User: The target is a transposase-like zinc ribbon protein from Roseobacteraceae.

Target sequence: MQSGLSAHDIERIHWMTLALRLPEGGVMAKFQDSDSCVGHFETVRWQFGLYCPRCKARDIAPKSSRKTYRCRKCAYHFSATAGTFAHGANRNLLTYFLAAEDIIKQKARMSSFESITGHEFKDQHGLAYMTARRLLKLLTEELLLEDGGLIGRCICAKEINVPPDIELGGHDHFHWLFEALQARGIR

Starting minibinder: MKAYLAFLLLKAKRALKGDPVDFERSLKSLERFKEKHKDDPEIYKTGLDDMIKKLRAKIQEMKEEAKQ

Predicted starting complex, target first:
Amino acid sequence: MQSGLSAHDIERIHWMTLALRLPEGGVMAKFQDSDSCVGHFETVRWQFGLYCPRCKARDIAPKSSRKTYRCRKCAYHFSATAGTFAHGANRNLLTYFLAAEDIIKQKARMSSFESITGHEFKDQHGLAYMTARRLLKLLTEELLLEDGGLIGRCICAKEINVPPDIELGGHDHFHWLFEALQARGIR
Amino acid sequence: MKAYLAFLLLKAKRALKGDPVDFERSLKSLERFKEKHKDDPEIYKTGLDDMIKKLRAKIQEMKEEAKQ
């Protein structure tokens, strides 16, 4: 008896969904530099209120001119990326966003069962090979969270409306996403 | 159960290791699935309810610490 989509195709539903939610002109059209990426990352991360990544307290000193915070309870000084996959990446966050966009697009493709190689990723983003491999793994793991994690919620903000009569995770869901990608040209 | 529910549960497991923002998104996804399939007895034989409970507890812990 046919059981439905393969595990690969179920995961591909995730990637195709993220791809459809990317901005029309791409990450480059929405984000001009790393400062704008940090600003948006802050908006996404603190949407439920600011808190200390170390002790979780909400008694946080006003943001300084250097865009850092200080917890009044435990004295921890932190940035928007502290305690996340992007720890220490404030100056390179645009590179992270662009790399994530590329990962999403490549994972969403149906043309072949290609994997993103560290060499291709290195060349696409101007990185040393070992740095590129580490970044590829890091971003892929974050993007596999619901809605693509923090980084997916930053760059995959476009809404899509899967028809309510379609069974989520089934063949009709897969086909709807596939056809929507074709219409948008992300195939 | 279904491969789709297994994938949702995997994403929720990963969310518990991550940022609190991810707790809310995973919880909403699991609750939507549960509501859509509430009349299917097979969902009550999975880890779905346990994961929902775990996510709600984590979110409640964040709310309690916020009052301090």
């Amino acid at each position: 008896m046919q059981s439905g989509l393969s595990a690969h195709d179920i995961e591909r539903i995730h990637w195709m969904t993220l791809a459809l939610r990317l901005p029309e002109g791409g990450v480059m059209a929405k984000f001009q530099d790393s400062d704008s990426c940090v600003g948006h990352f802050e908006t996404v991360r603190w949407q439920f209120g600011l808190y200390c990544p170390r002790c979780k307290a909400r008694d946080i000193a006003p943001k300084s001119s250097r865009k850092t915070y200080r917890c009044r309870k435990c004295a921890y000084h932190f940035s928007a990326t502290a305690g996340t996959f992007a720890h220490g990446a404030n100056r390179n966050l645009l590179t992270y966003f662009l790399a994530a966009e590329d990962i999403i697009k490549q994972k969403a493709r149906m043309s072949s069962f290609e994997s993103i190689t560290g060499h291709e990723f290195k060349d696409q983003h101007g990185l040393a090979y070992m740095t590129a491999r580490r970044l590829l793994k890091l971003l892929t793991e974050e993007l596999l969270l619901e809605d693509g994690g923090l980084i997916g919620r930053c760059i995959c903000a476009k809404e899509i409306n899967v028809p309510p009569d379609i069974e989520l995770g089934g063949h009709d869901h897969f086909h709807w996403l596939f056809e929507a990608l074709q219409a948008r040209g992300i195939r | 159960m279904k491969a789709y529910l297994a994938f949702l549960l995997l994403k929720a497991k990963r969310a518990l290791k991550g940022d609190p923002v991810d707790f809310e998104r995973s919880l909403k996804s699991l609750e939507r699935f549960k509501e859509k399939h509430k009349d299917d007895p097979e969902i009550y034989k999975t880890g779905l309810d346990d994961m929902i409970k775990k996510l709600r507890a984590k979110i409640q812990e964040m709310k309690e610490e916020a009052k301090q």

All structures and binding effects here are predictions rather than measurements, and may be mistaken.

What does p.Glu24Lys do in the binder's second helix?

Expert: The modelled interface is essentially unchanged, so the starting design remains the parent. Both side chains rest against target Phe48, suggesting that their carbon stems matter more than their charge.

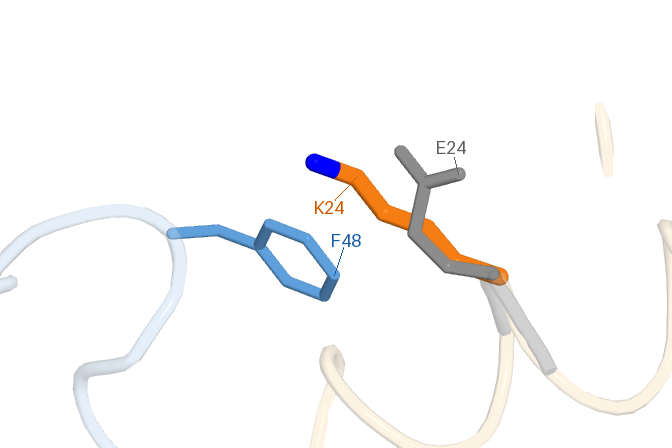
Binder p.Glu24Lys beside target Phe48, with the old side chain gray, the new one orange and target residues blue. Each close-up shows one of several predicted models, with close polar atoms joined by dashes; the text goes by what most predictions agree on, which may be fewer bonds.

User: What about p.Lys11Phe/p.Asp22Ser, in helices 1 and 2?

Expert: This pair is expected to hurt badly, and the candidate cannot be placed reliably. In the parent, Lys11 forms a salt bridge with target Glu146, and Asp22 with target Arg153. Neither replacement carries a charge, though their effects cannot be separated.

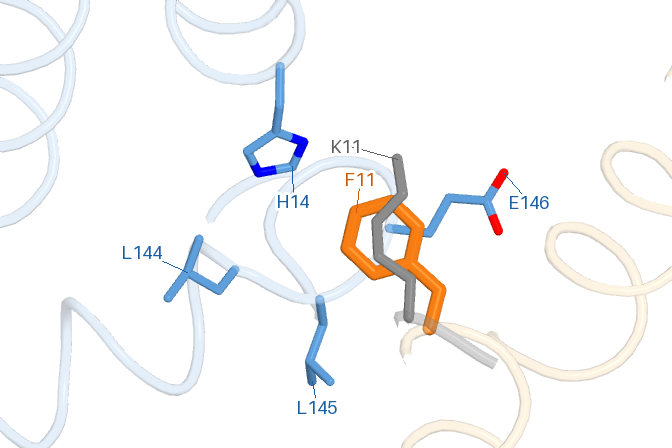
Binder p.Lys11Phe with target His14, Leu144, Leu145 and Glu146.

User: And p.Arg14Asp/p.Arg32Met, in the same two helices?

Expert: The modelled interface deteriorates. Binder Arg14 grazes target Glu141, Leu144 and Leu145, while Asp14 brushes only Leu145. Met32 loses a faint contact with target Leu168. Making the binder more negative may suit this acidic region poorly.

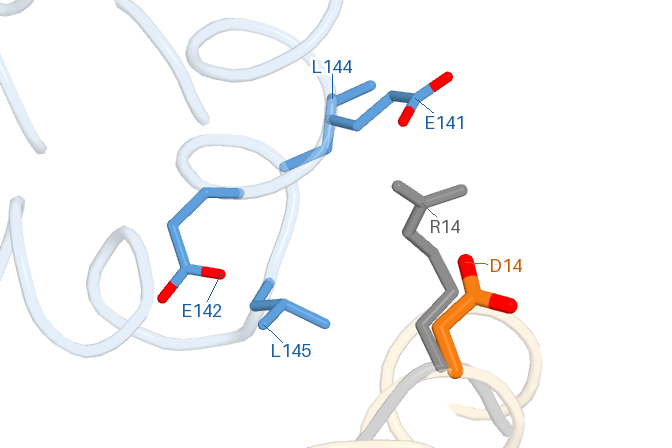
Binder p.Arg14Asp with target Glu141, Glu142, Leu144 and Leu145.

User: How does p.Pro20Val/p.Gln68Asn fare?

Expert: It is expected to hurt. Pro20 opens binder helix 2 against target Tyr51, which valine hardly reaches. The binder's last residue skims target Lys73 either way, so losing proline's fit against the aromatic ring is a plausible, unisolated cause.

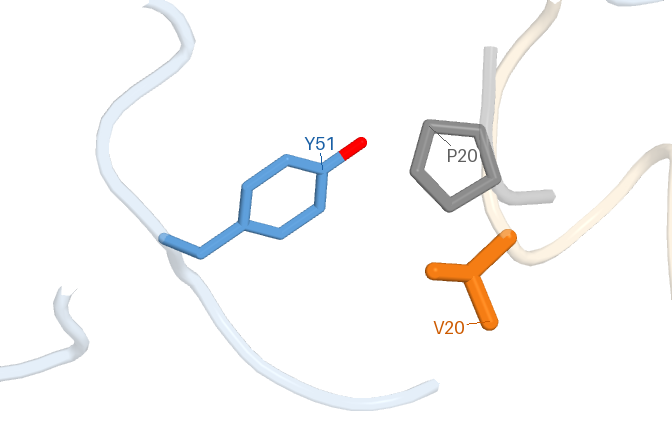
Binder p.Pro20Val beside target Tyr51.

User: What happens with p.Lys11Trp alone?

Expert: The modelled interface deteriorates sharply, leaving no dependable binding arrangement. Besides pairing with target Glu146, Lys11 hydrogen-bonds to target His14 and lies along Leu144. A bulky, neutral ring probably cannot replace that flexible stem and charged tip.

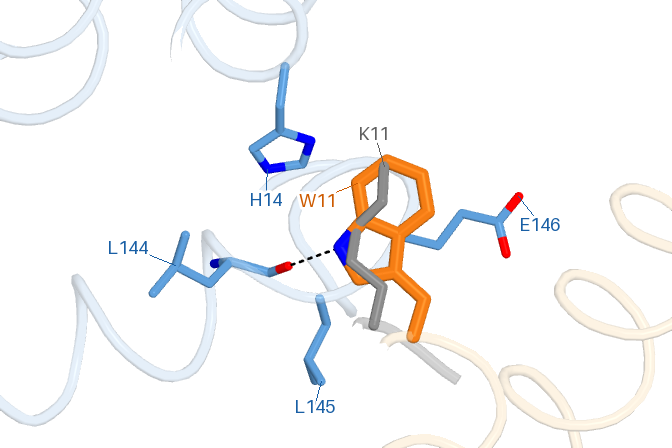
Binder p.Lys11Trp with target His14, Leu144, Leu145 and Glu146.

User: And p.Arg25Leu, in helix 2?

Expert: The modelled interface improves, and this candidate becomes the parent. Arg25 contacts target Glu146 and Arg153 and forms a salt bridge with Asp147. Leucine sits against Asp147 and Arg153, perhaps benefiting from bringing no positive charge near the latter. Elsewhere, binder Met1 gains target Glu167 and binder Val21 gains Arg153, while binder Asp19 loses its salt bridge to target Arg45.

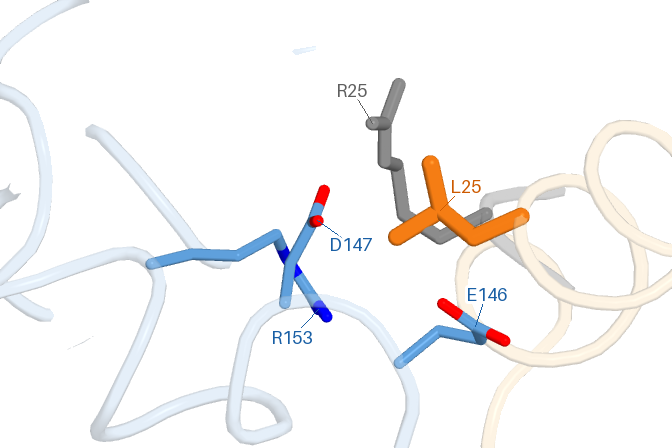
Binder p.Arg25Leu with target Glu146, Asp147 and Arg153.

User: What does neighbouring p.Ser26Arg do?

Expert: It is expected to hurt greatly. Ser26 only brushes target Glu146, and with arginine the binder's placement becomes uncertain. Despite the attractive charge pairing, there may be too little room for a long side chain.

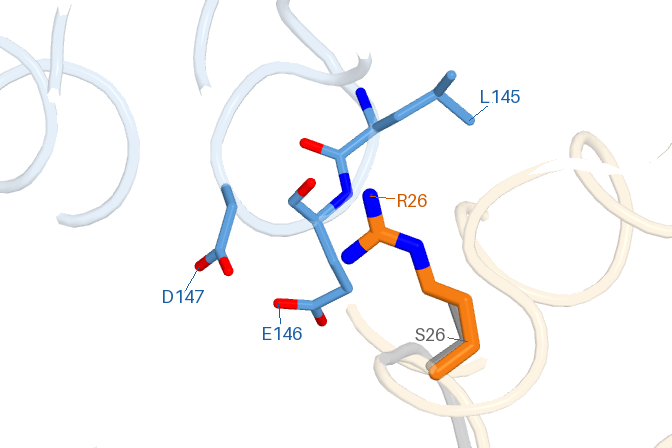
Binder p.Ser26Arg laid onto the parent's pose, with target Leu145, Glu146 and Asp147.

User: How about p.His37Asn, further along that helix?

Expert: Here the modelled interface deteriorates. Histidine's light touch on target Glu167 disappears, as does binder Met1's contact with that residue. Binder Asp19 regains its salt bridge to target Arg45, apparently without compensating.

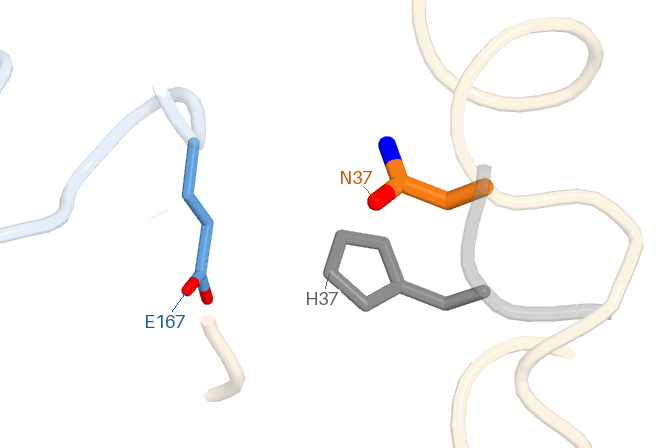
Binder p.His37Asn with target Glu167.

User: And p.Met1Arg/p.Lys36Asn?

Expert: Together they are expected to hurt. At the binder's tip, Met1 lies against target Glu167 and Gly169, whereas arginine forms a salt bridge with Glu167. Binder position 36 has no stable target contact in either design. These contacts do not clearly explain the result.

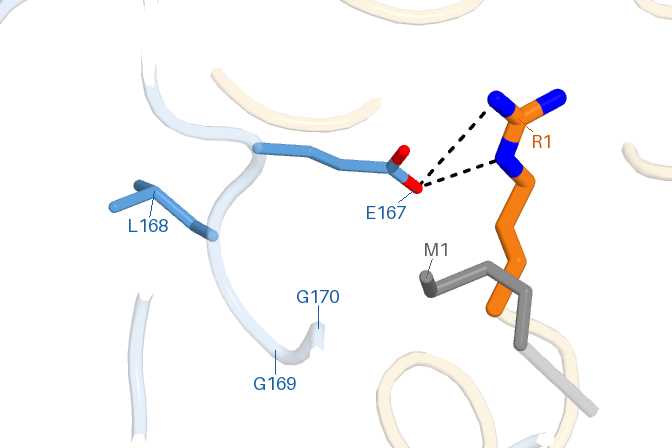
Binder p.Met1Arg with the target stretch from Glu167 to Gly170.

User: What comes of p.Lys11Leu?

Expert: The modelled interface deteriorates, and the binder docks differently. Lysine's contacts with target Leu144 and Glu146 give way to glancing ones with Asp102 and Leu136. Since leucine also fares poorly, ring bulk alone seems insufficient to explain this position, and the missing charge probably matters.

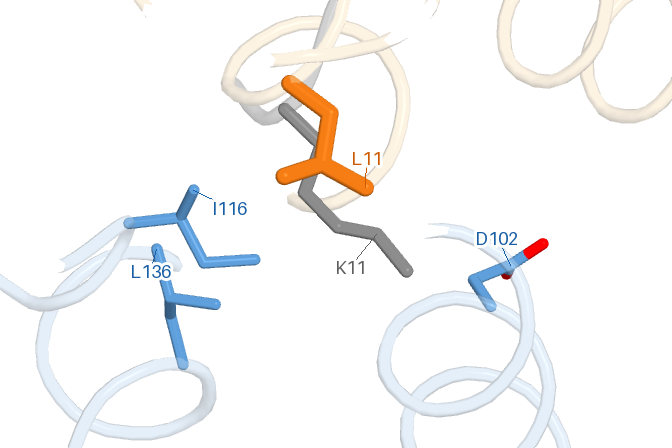
Binder p.Lys11Leu with target Asp102, Ile116 and Leu136, the parent laid onto the new pose.

User: What about p.Tyr4Trp/p.Asp19Tyr, in helix 1 and the following loop?

Expert: The combination is expected to hurt. Trp4 keeps tyrosine's contacts with target Ile10, Leu168 and Gly169 and adds Ile13. Tyr19 trades a hydrogen bond with target Tyr51 for contact with Thr84 and a hydrogen bond to Phe85's backbone. Either substitution could be responsible.

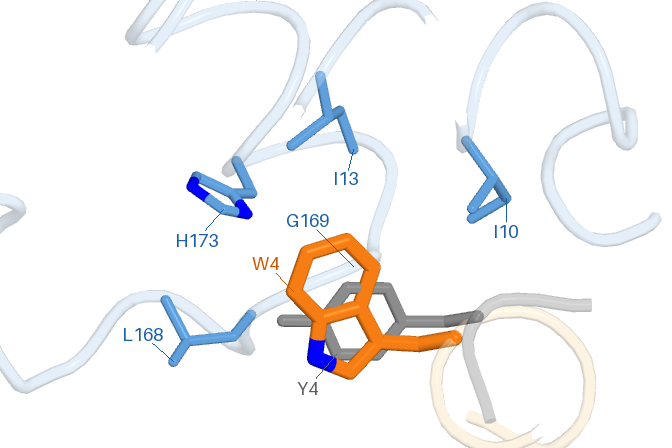
Binder p.Tyr4Trp with target Ile10, Ile13, Leu168 and Gly169.

User: And p.Met1Asp/p.Phe7Tyr?

Expert: The modelled interface deteriorates severely, with no trustworthy placement. In the parent, Phe7 of helix 1 nestles among target Ile10, Glu11, His14 and Leu144, where an added hydroxyl may be hard to bury. Asp1 might also repel target Glu167, which methionine contacts.

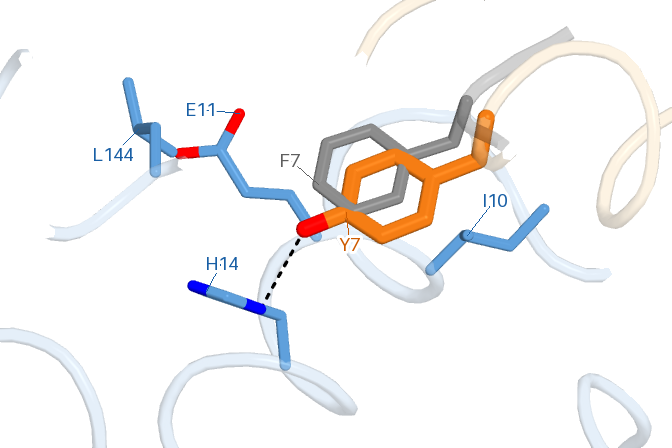
Binder p.Phe7Tyr with target Ile10, Glu11, His14 and Leu144.

User: What does p.Tyr4Leu do by itself?

Expert: This substitution is expected to hurt substantially. Leucine keeps target Ile10 but loses Leu168 and Gly169, suggesting that tyrosine's longer, flat side chain is needed to span the target's helix and loop.

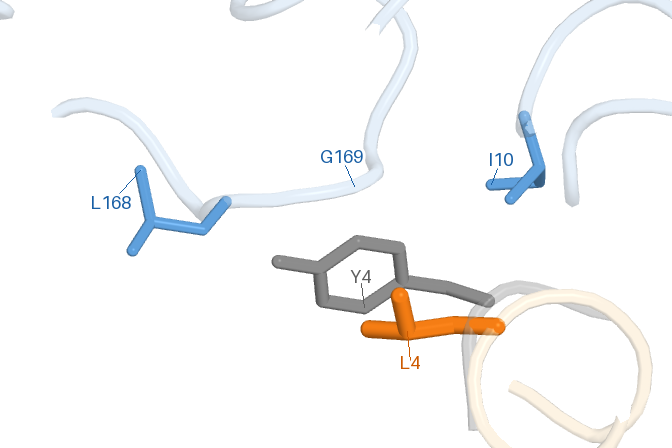
Binder p.Tyr4Leu with target Ile10, Leu168 and Gly169.

User: How does p.Val21Leu/p.Asp50Val fare, in helices 2 and 4?

Expert: The modelled interface deteriorates. Leu21 touches target Phe48 and Arg153 just as valine does, and binder position 50 has no persistent target contact either way. Binder Leu25 loses target Asp147, but the cause remains unclear.

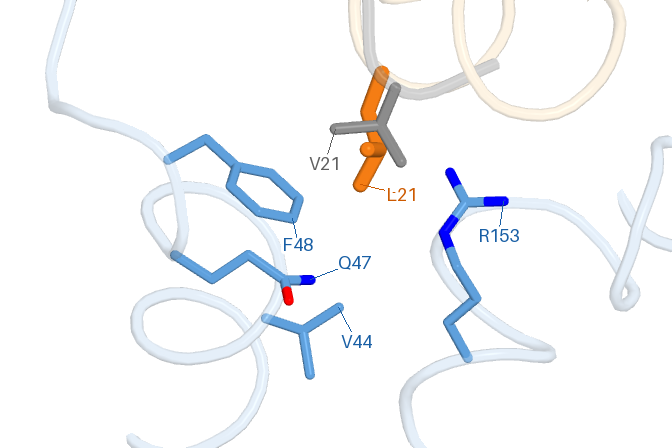
Binder p.Val21Leu with target Val44, Gln47, Phe48 and Arg153.

User: And p.Leu25Phe/p.Glu65Ser, in those same helices?

Expert: This pair is expected to help, and both substitutions enter the parent. Phe25 keeps target Arg153 and exchanges Asp147 for Gln47 and Phe48. An aromatic ring can pack well beside another ring and an arginine. Binder position 65 only grazes target Lys56 before and after, so Phe25 seems the likelier contributor, although no candidate isolates it.

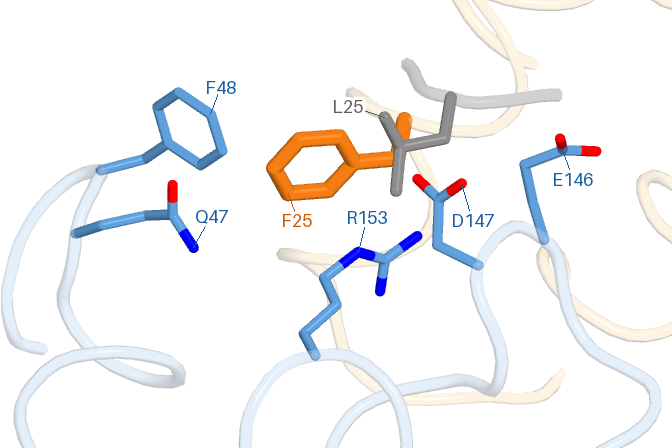
Binder p.Leu25Phe with target Gln47, Phe48, Asp147 and Arg153.

User: What about p.Asp19Glu/p.Ser29Asp?

Expert: With these, the modelled interface deteriorates. Glu19 preserves aspartate's links to target Arg45, Tyr51 and Leu150 and adds Thr84. In helix 2, Asp29 loses serine's hydrogen bond to target Glu146 and puts negative charge near Glu146 and Asp147. Repulsion is plausible, though Glu19 may contribute too.

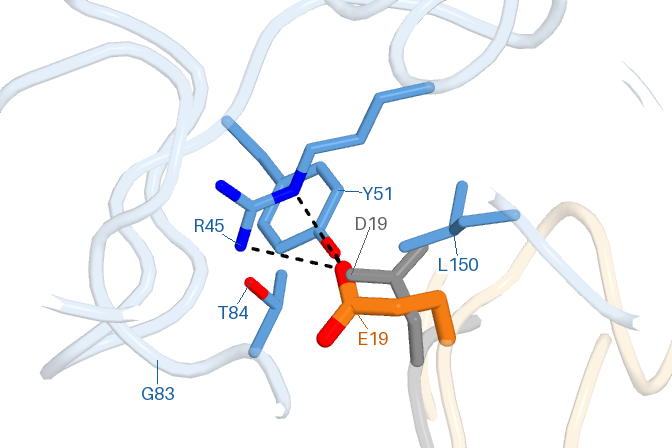
Binder p.Asp19Glu with target Arg45, Tyr51, Thr84 and Leu150.

User: Which design is best overall, and what does this target want?

Expert: The best carries p.Arg25Phe/p.Glu65Ser relative to the start, and its modelled interface improves greatly on the original.

Its sequence: MKAYLAFLLLKAKRALKGDPVDFEFSLKSLERFKEKHKDDPEIYKTGLDDMIKKLRAKIQEMKESAKQ

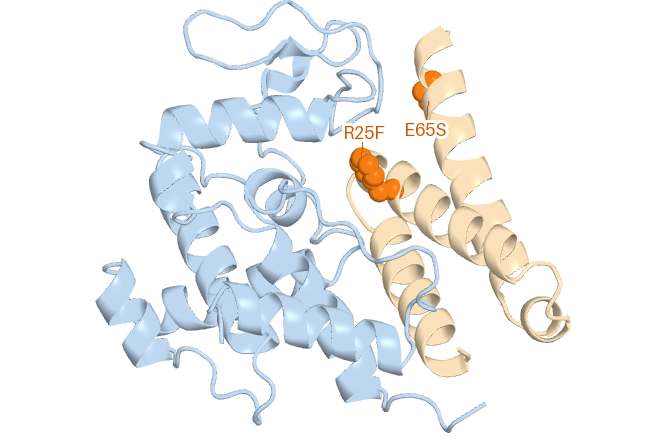
The final complex, with the target pale blue, the binder pale orange and the side chains changed by p.Arg25Phe/p.Glu65Ser as orange spheres.

In binder helix 1, the predictions favor aromatic Tyr4 spanning target Ile10 and Leu168, Phe7 against target Ile10 and His14, and positive Lys11 paired with target Glu146. In the loop, they favor keeping acidic Asp19 beside target Arg45 and Tyr51.

In helix 2, they favor compact Pro20 and Val21 against target Tyr51 and Phe48 respectively, Asp22 paired with target Arg153, and a hydrophobic residue at binder position 25, with phenylalanine in the best design. Small, neutral serines at binder positions 26 and 29 appear to suit the surface around target Glu146.

The predictions argue against hydrophobic replacements for binder Lys11, shortening Tyr4 to leucine, arginine at position 26 and asparagine at 37. Less certainly, because those substitutions come in pairs, they also disfavor adding negative charge near the target's acidic loops.